The target is a phage tail protein from Enterobacteriaceae.

Target sequence: MRHFTSNQVDTFLNAFGEPITYGESTFRAILDVRPVVIEGTEGLIEDEETFLSSKSIDISGLNLSIGSQLIVRGTDYTVYRIYNDLSGVIEIYIRVTIAGLIP

Starting binder sequence: PNPAAVKFIETMKDFHKKMEGGNPSTDEVRELVKEYADEYDEFERELASLDESKKKAVEQFLDENHGGLYKQISMPFRGYRRYVERLANQ

Folding the sequences together gives this model.
Amino acid sequence: MRHFTSNQVDTFLNAFGEPITYGESTFRAILDVRPVVIEGTEGLIEDEETFLSSKSIDISGLNLSIGSQLIVRGTDYTVYRIYNDLSGVIEIYIRVTIAGLIP
Amino acid sequence: PNPAAVKFIETMKDFHKKMEGGNPSTDEVRELVKEYADEYDEFERELASLDESKKKAVEQFLDENHGGLYKQISMPFRGYRRYVERLANQ
């Protein structure tokens, strides 16, 4: 099976996405939160990953990087991981920005 | 191969075929995703029940057999859950 086209991914973003603000730019992305279990020093820890899925080409011109700040639903978030495997979809992992902990 | 992953491959194929054949509008995409939402949710629950090494193995199997298509398909299904929640809060 071939990957979806850029236009088809646009239909996903139009159907289920929401506006994300980065500086003076806005792009559409689908917000999700998934549970994860990670190994901590004293055993397994339950955590959550919050991430945005968007079209890679829409992001490429924005110079988004780790440490970038986004506004999602009026709340400030900081990017801590970006995953782009060239499928046409980019995943941007974010966490709520905590005052005094902004790198 | 994990039976839930094999079953979900059939769901991905069906969804992909309908997206290719119909060139669906925004509203049609919402209805199409709704049609398969329970099957996606079942797969996600099975994936979440696995320890991390087994979860990674299932994800790798899907990537090796379908490349980035699983990531693309996961997009609208994850978005559908948030979309339904937004509607319920209006």

No binding measurements enter this account; every structure and outcome is a computed prediction.

The first variant makes the binder edits L69M and K71D, and is predicted to diminish binding sharply. In the starting design, L69 of helix 4 rests against target M1, H3 and F4, while K71 forms a salt bridge with target D85. The variant cannot be placed reliably, so its contacts are unknown. An aspartate facing the target's acidic D85 and E91 would plausibly be repelled, though L69M may contribute. The starting design remains the running best.

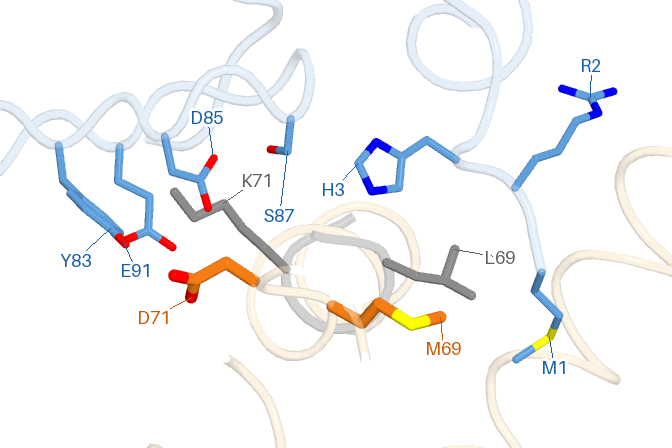
K71D and L69M, laid onto the earlier pose near target M1, H3, D85 and E91, with old side chains gray, new ones orange and target residues blue. Here and below, any dashes link polar atoms that lie close in one sampled model; the text goes by what most predictions agree on, which may be fewer bonds.

E20N with G67Y leaves predicted binding about the same. Binder loop residue 20 trades a salt bridge with target R2 for a hydrogen bond to Q8. Y67 lies against target L86 and makes a backbone hydrogen bond to H3, which the glycine only grazes. These gains may offset the lost charge pair, and neither edit is kept.

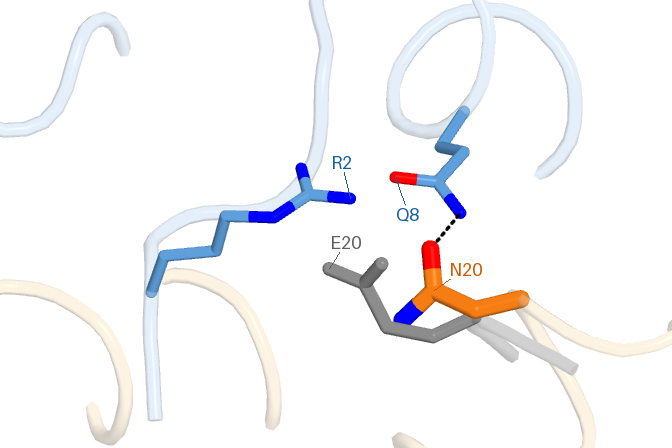
E20N beside target R2 and Q8.

Pairing H16Q with Q72F has little effect on predicted binding. Binder Q16 keeps the histidine's contact with target F4, but loses M1 and the hydrogen bond to the R2 backbone. Binder F72 still covers target H3 and F4, but cannot reproduce the glutamine's hydrogen bonds to the F4 and S87 backbone. Aromatic packing may compensate. The running best is unchanged.

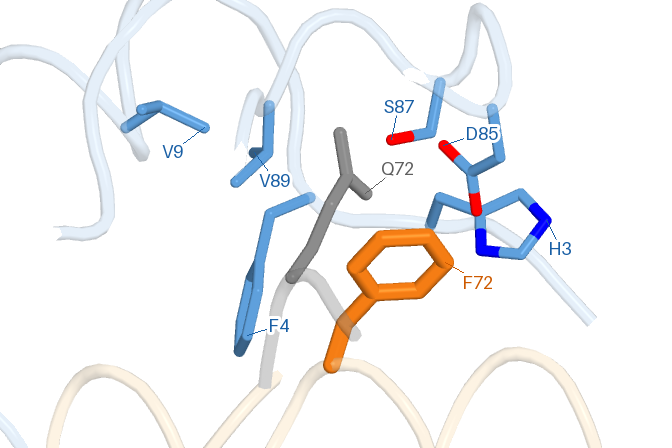
Q72F among target H3, F4, S87 and V89.

T26Q and G79V together are predicted to diminish binding greatly. Binder T26, in helix 2, sits against target A15, and G79, in helix 4, lies just within reach of target F16 and I30. No dependable pose emerges for the variant. Valine may crowd a space that glycine leaves open, but the two effects cannot be separated, and both edits are dropped.

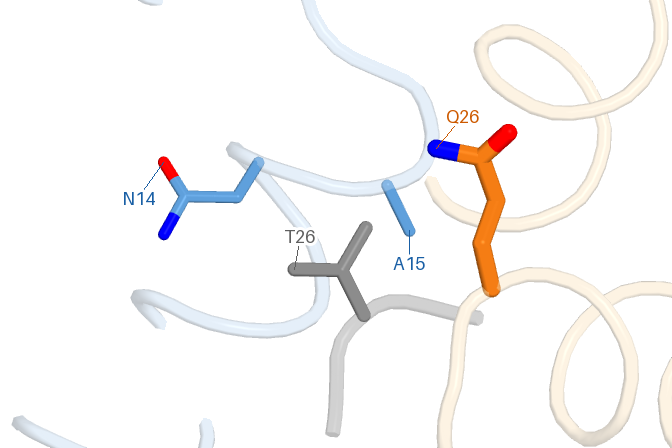
T26Q, laid onto the earlier pose beside target N14 and A15.

The variant with G22M and P76I is predicted to boost binding. Binder loop residue 22 makes no lasting target contact before or after. In helix 4, P76 touches target F12 and F16, whereas I76 touches F4 and F12. Elsewhere, binder V29 gains target T11 and F16, and binder R78 gains a hydrogen bond to the target V33 backbone, although binder M75 loses some packing. Isoleucine offers more hydrophobic surface and restores the backbone NH that proline lacks, which may suit both the aromatic patch and the helix. Neither edit is tested alone, and both enter the running best.

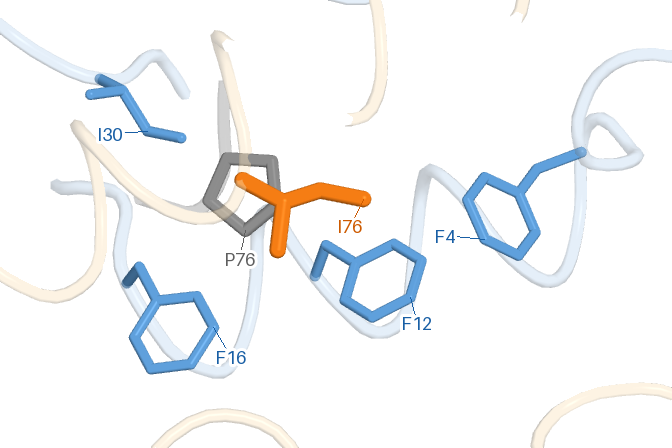
P76I near target F4, F12, F16 and I30.

With V33Y and I73R, predicted binding is greatly diminished. In the running best, binder V33 meets target F16 and binder I73 meets target F4; the variant has no trustworthy pose. Tyrosine may be too bulky here, and arginine may bury a charge against a nonpolar surface. Neither is retained.

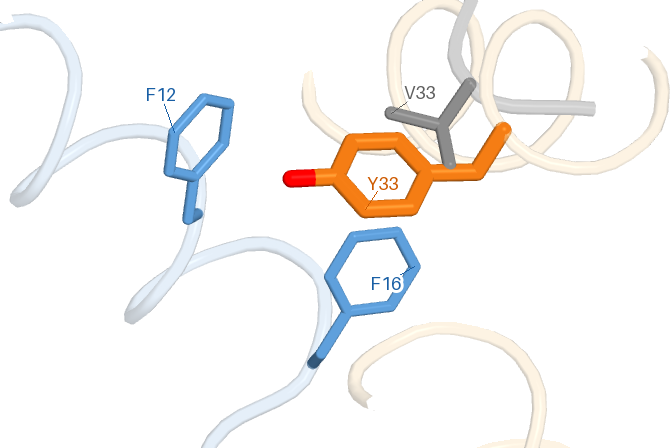
Binder V33Y next to target F12 and F16.

Combining K13M with R78N is predicted to diminish binding steeply. Binder residue 13 touches target M1 either way. Binder R78 forms a salt bridge with target D32 and a hydrogen bond to the target V33 backbone, while the shorter, neutral N78 bonds only to D32. Lost charge and reach are a likely cause, though binder F15 also leaves target F12. The running best stands.

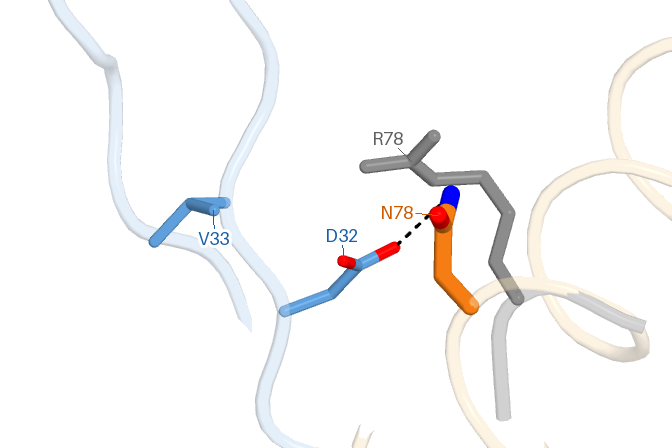
R78N facing target D32 and V33.

T26H with R78Y is also expected to diminish binding greatly. Binder H26 keeps target A15 and adds N14. Binder Y78 leans on target D32 but makes neither the salt bridge nor the backbone hydrogen bond. Two quite different neutral replacements now accompany large losses, suggesting that arginine matters here, although each comes with another edit. This pair is discarded.

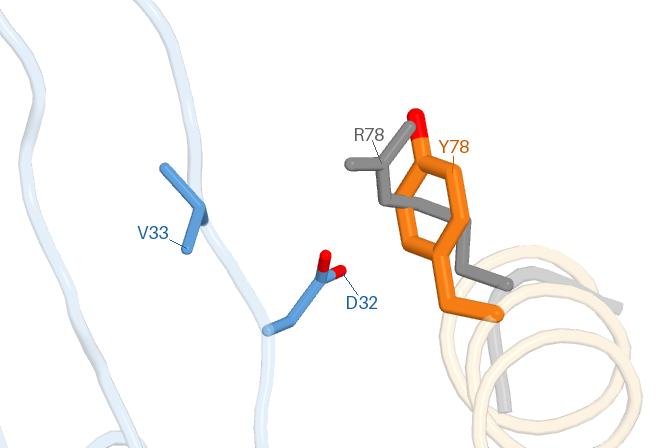
R78Y beside target D32 and V33.

I76V and Y83W leave predicted binding essentially level. Binder V76 contacts target F12 and F16 instead of F4 and F12, and binder W83 rests on F16 as the tyrosine does. Both edits preserve side-chain character, which may explain the tolerance, though opposing effects could also cancel. The variant does not replace the running best.

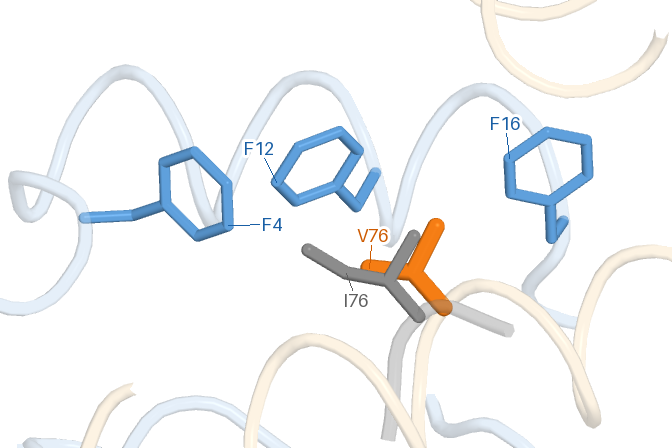
I76V among target F4, F12 and F16.

The edits K71R and R86Q are predicted to diminish binding. Binder R71 preserves the lysine's salt bridges with target D85 and E91. Binder Q86, however, gives up a salt bridge with target E18 and a hydrogen bond to the F16 backbone, and binder R78 loses its bond to the target backbone too. These losses seem to outweigh any relief from removing a positive charge near target R73. Both edits are set aside.

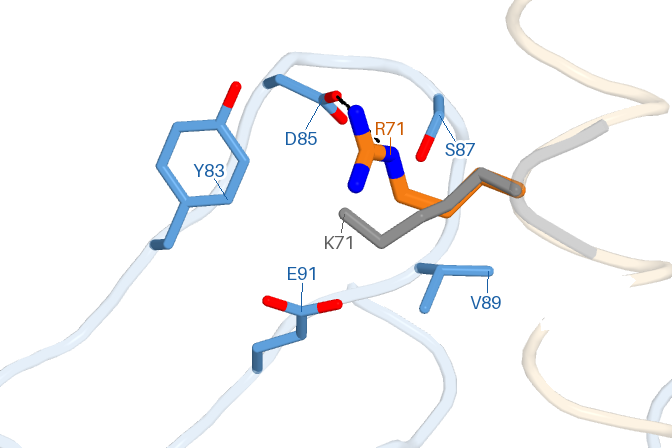
K71R near target Y83, D85 and E91.

When Y83F accompanies R86Q, predicted binding is again diminished. Binder F83 still contacts target F16 without the hydroxyl, while Q86 again lacks the links to target E18 and the F16 backbone. The repeated loss points toward R86Q without isolating it. The running best stays as it is.

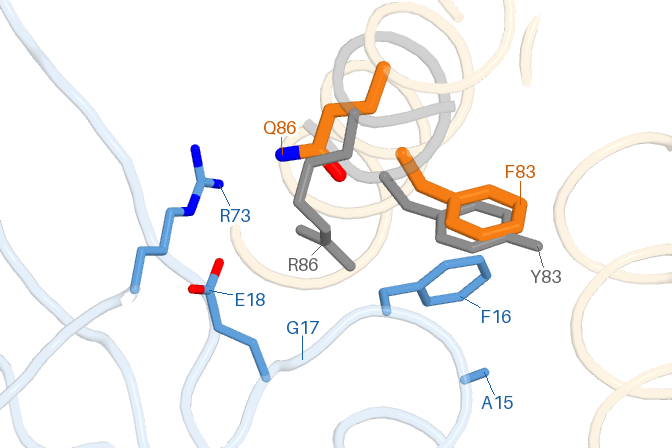
R86Q and Y83F near target F16, E18 and R73.

A variant carrying T26P and K71R is predicted to diminish binding. Binder R71 keeps both salt bridges and adds a hydrogen bond to target Y83. Binder P26 loses steady contact with target A15, and nearby V29 loses target T11. Looser packing along helix 2 is a reasonable explanation, but a cost from K71R cannot be excluded. Neither edit is adopted.

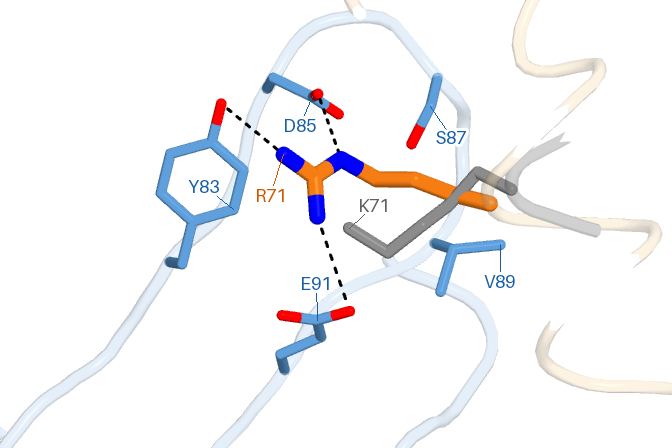
K71R among target Y83, D85, V89 and E91.

V29S plus R82F is predicted to diminish binding severely. Binder V29 nestles among T11, F12, A15 and F16 of the target helix, whereas the small, polar serine reaches only F12. Binder F82 exchanges a salt bridge with target D32 for contact with L31. Either the lost packing or the lost charge pair could be responsible, and the running best keeps both original residues.

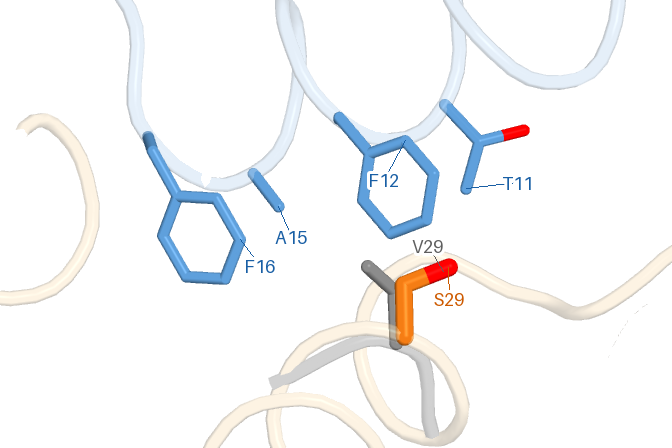
V29S beside target T11, F12, A15 and F16.

Introducing E20M and R30E greatly diminishes predicted binding. Binder R30 lies across target A15 and F16 and donates a hydrogen bond to the A15 backbone; glutamate cannot donate that bond and makes no stable contact. Binder M20 reaches target F4, where E20 only brushes R2 and Q8, but binder F15 loses target F4 and F12, and binder M19 loses F12. The new contacts apparently cannot repay this disruption, and the variant is rejected.

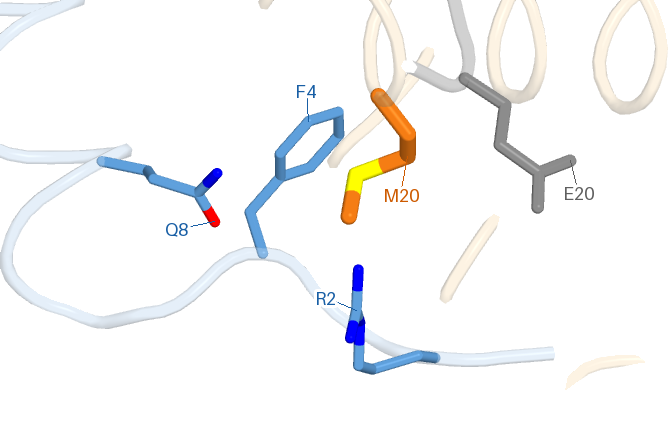
E20M near target R2, F4 and Q8, with the old binder laid onto the new pose.

H16Q combined with Y83W is predicted to boost binding. Binder Q16 hydrogen-bonds to the backbone of both target R2 and H3, where histidine bonds only to R2, although contact with M1 is lost. Binder W83 stays on target F16, and binder V33 gains target F12. The amide may fit the exposed backbone better, and the larger ring may cover F16 more fully. Each edit appears earlier in a neutral variant with a different partner, so context seems to matter and neither takes sole credit. Both join the running best.

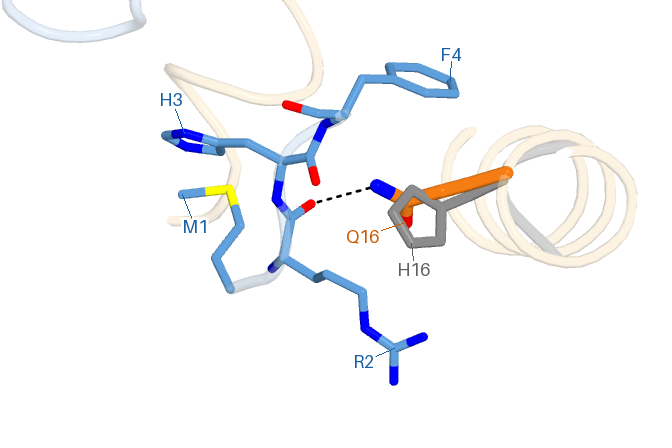
H16Q alongside target M1, R2, H3 and F4.

M19V with T26P is predicted to diminish binding sharply. Binder M19 spans target F4 and F12 and makes a backbone hydrogen bond to Q8, but the shorter valine only skims F4. Binder P26 again loses target A15. The pose shifts, and binder F15 parts from both phenylalanines, suggesting that the original residues help seat the binder. Neither edit is kept.

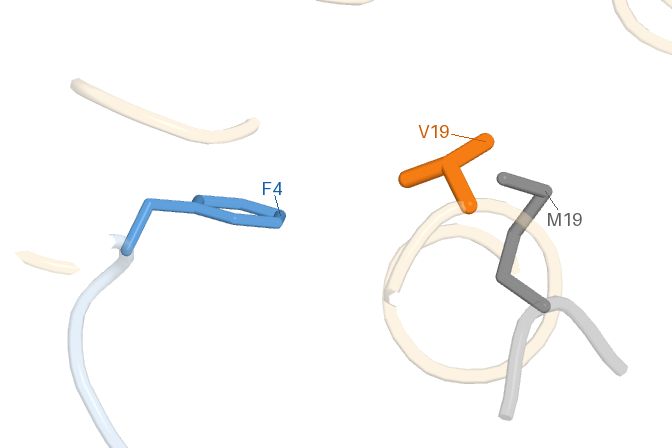
M19V near target F4, with the old binder laid onto the new pose.

The best design overall carries G22M, P76I, H16Q and Y83W. Together they are predicted to boost binding greatly over the start, and the interface is modelled with confidence.

Final binder sequence: PNPAAVKFIETMKDFQKKMEGMNPSTDEVRELVKEYADEYDEFERELASLDESKKKAVEQFLDENHGGLYKQISMIFRGYRRWVERLANQ

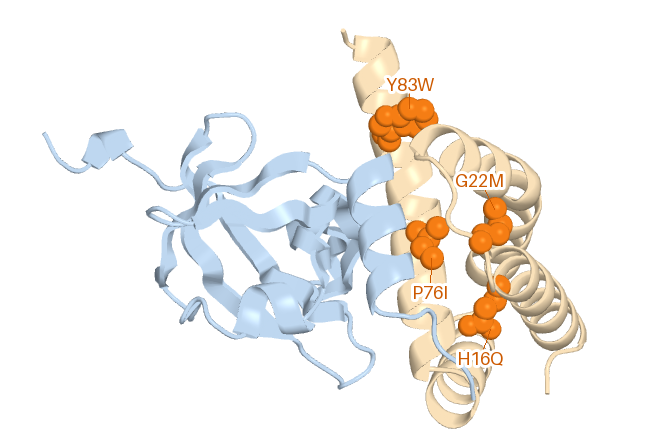
The final complex, with the target pale blue, the binder pale orange and side chains that differ from the start as orange spheres.

The predictions favor a binder that covers target F4, F12 and F16 with well-fitted hydrophobic side chains. On the binder, these are aromatic F15 and long, flexible M19 in helix 1, compact V29 and V33 in helix 2, and aliphatic I73 and I76 with aromatic Y80 and W83 in helix 4. Around this core they favor hydrogen bonds to the target backbone from binder Q16, R30 and Q72, though phenylalanine appears tolerable at 72. The target's acidic residues call for positive partners: binder K71 for D85 and E91, R78 and R82 for D32, and R86 for E18.

Because the edits come in pairs, the cautions are inferences. The predictions argue against neutralizing or reversing those positive charges or that of R30, shortening binder residues 19 or 29, adding bulk at 33 or 79, and placing a charge at 73. They also favor keeping threonine at binder position 26, since every variant that replaces it is predicted to diminish binding.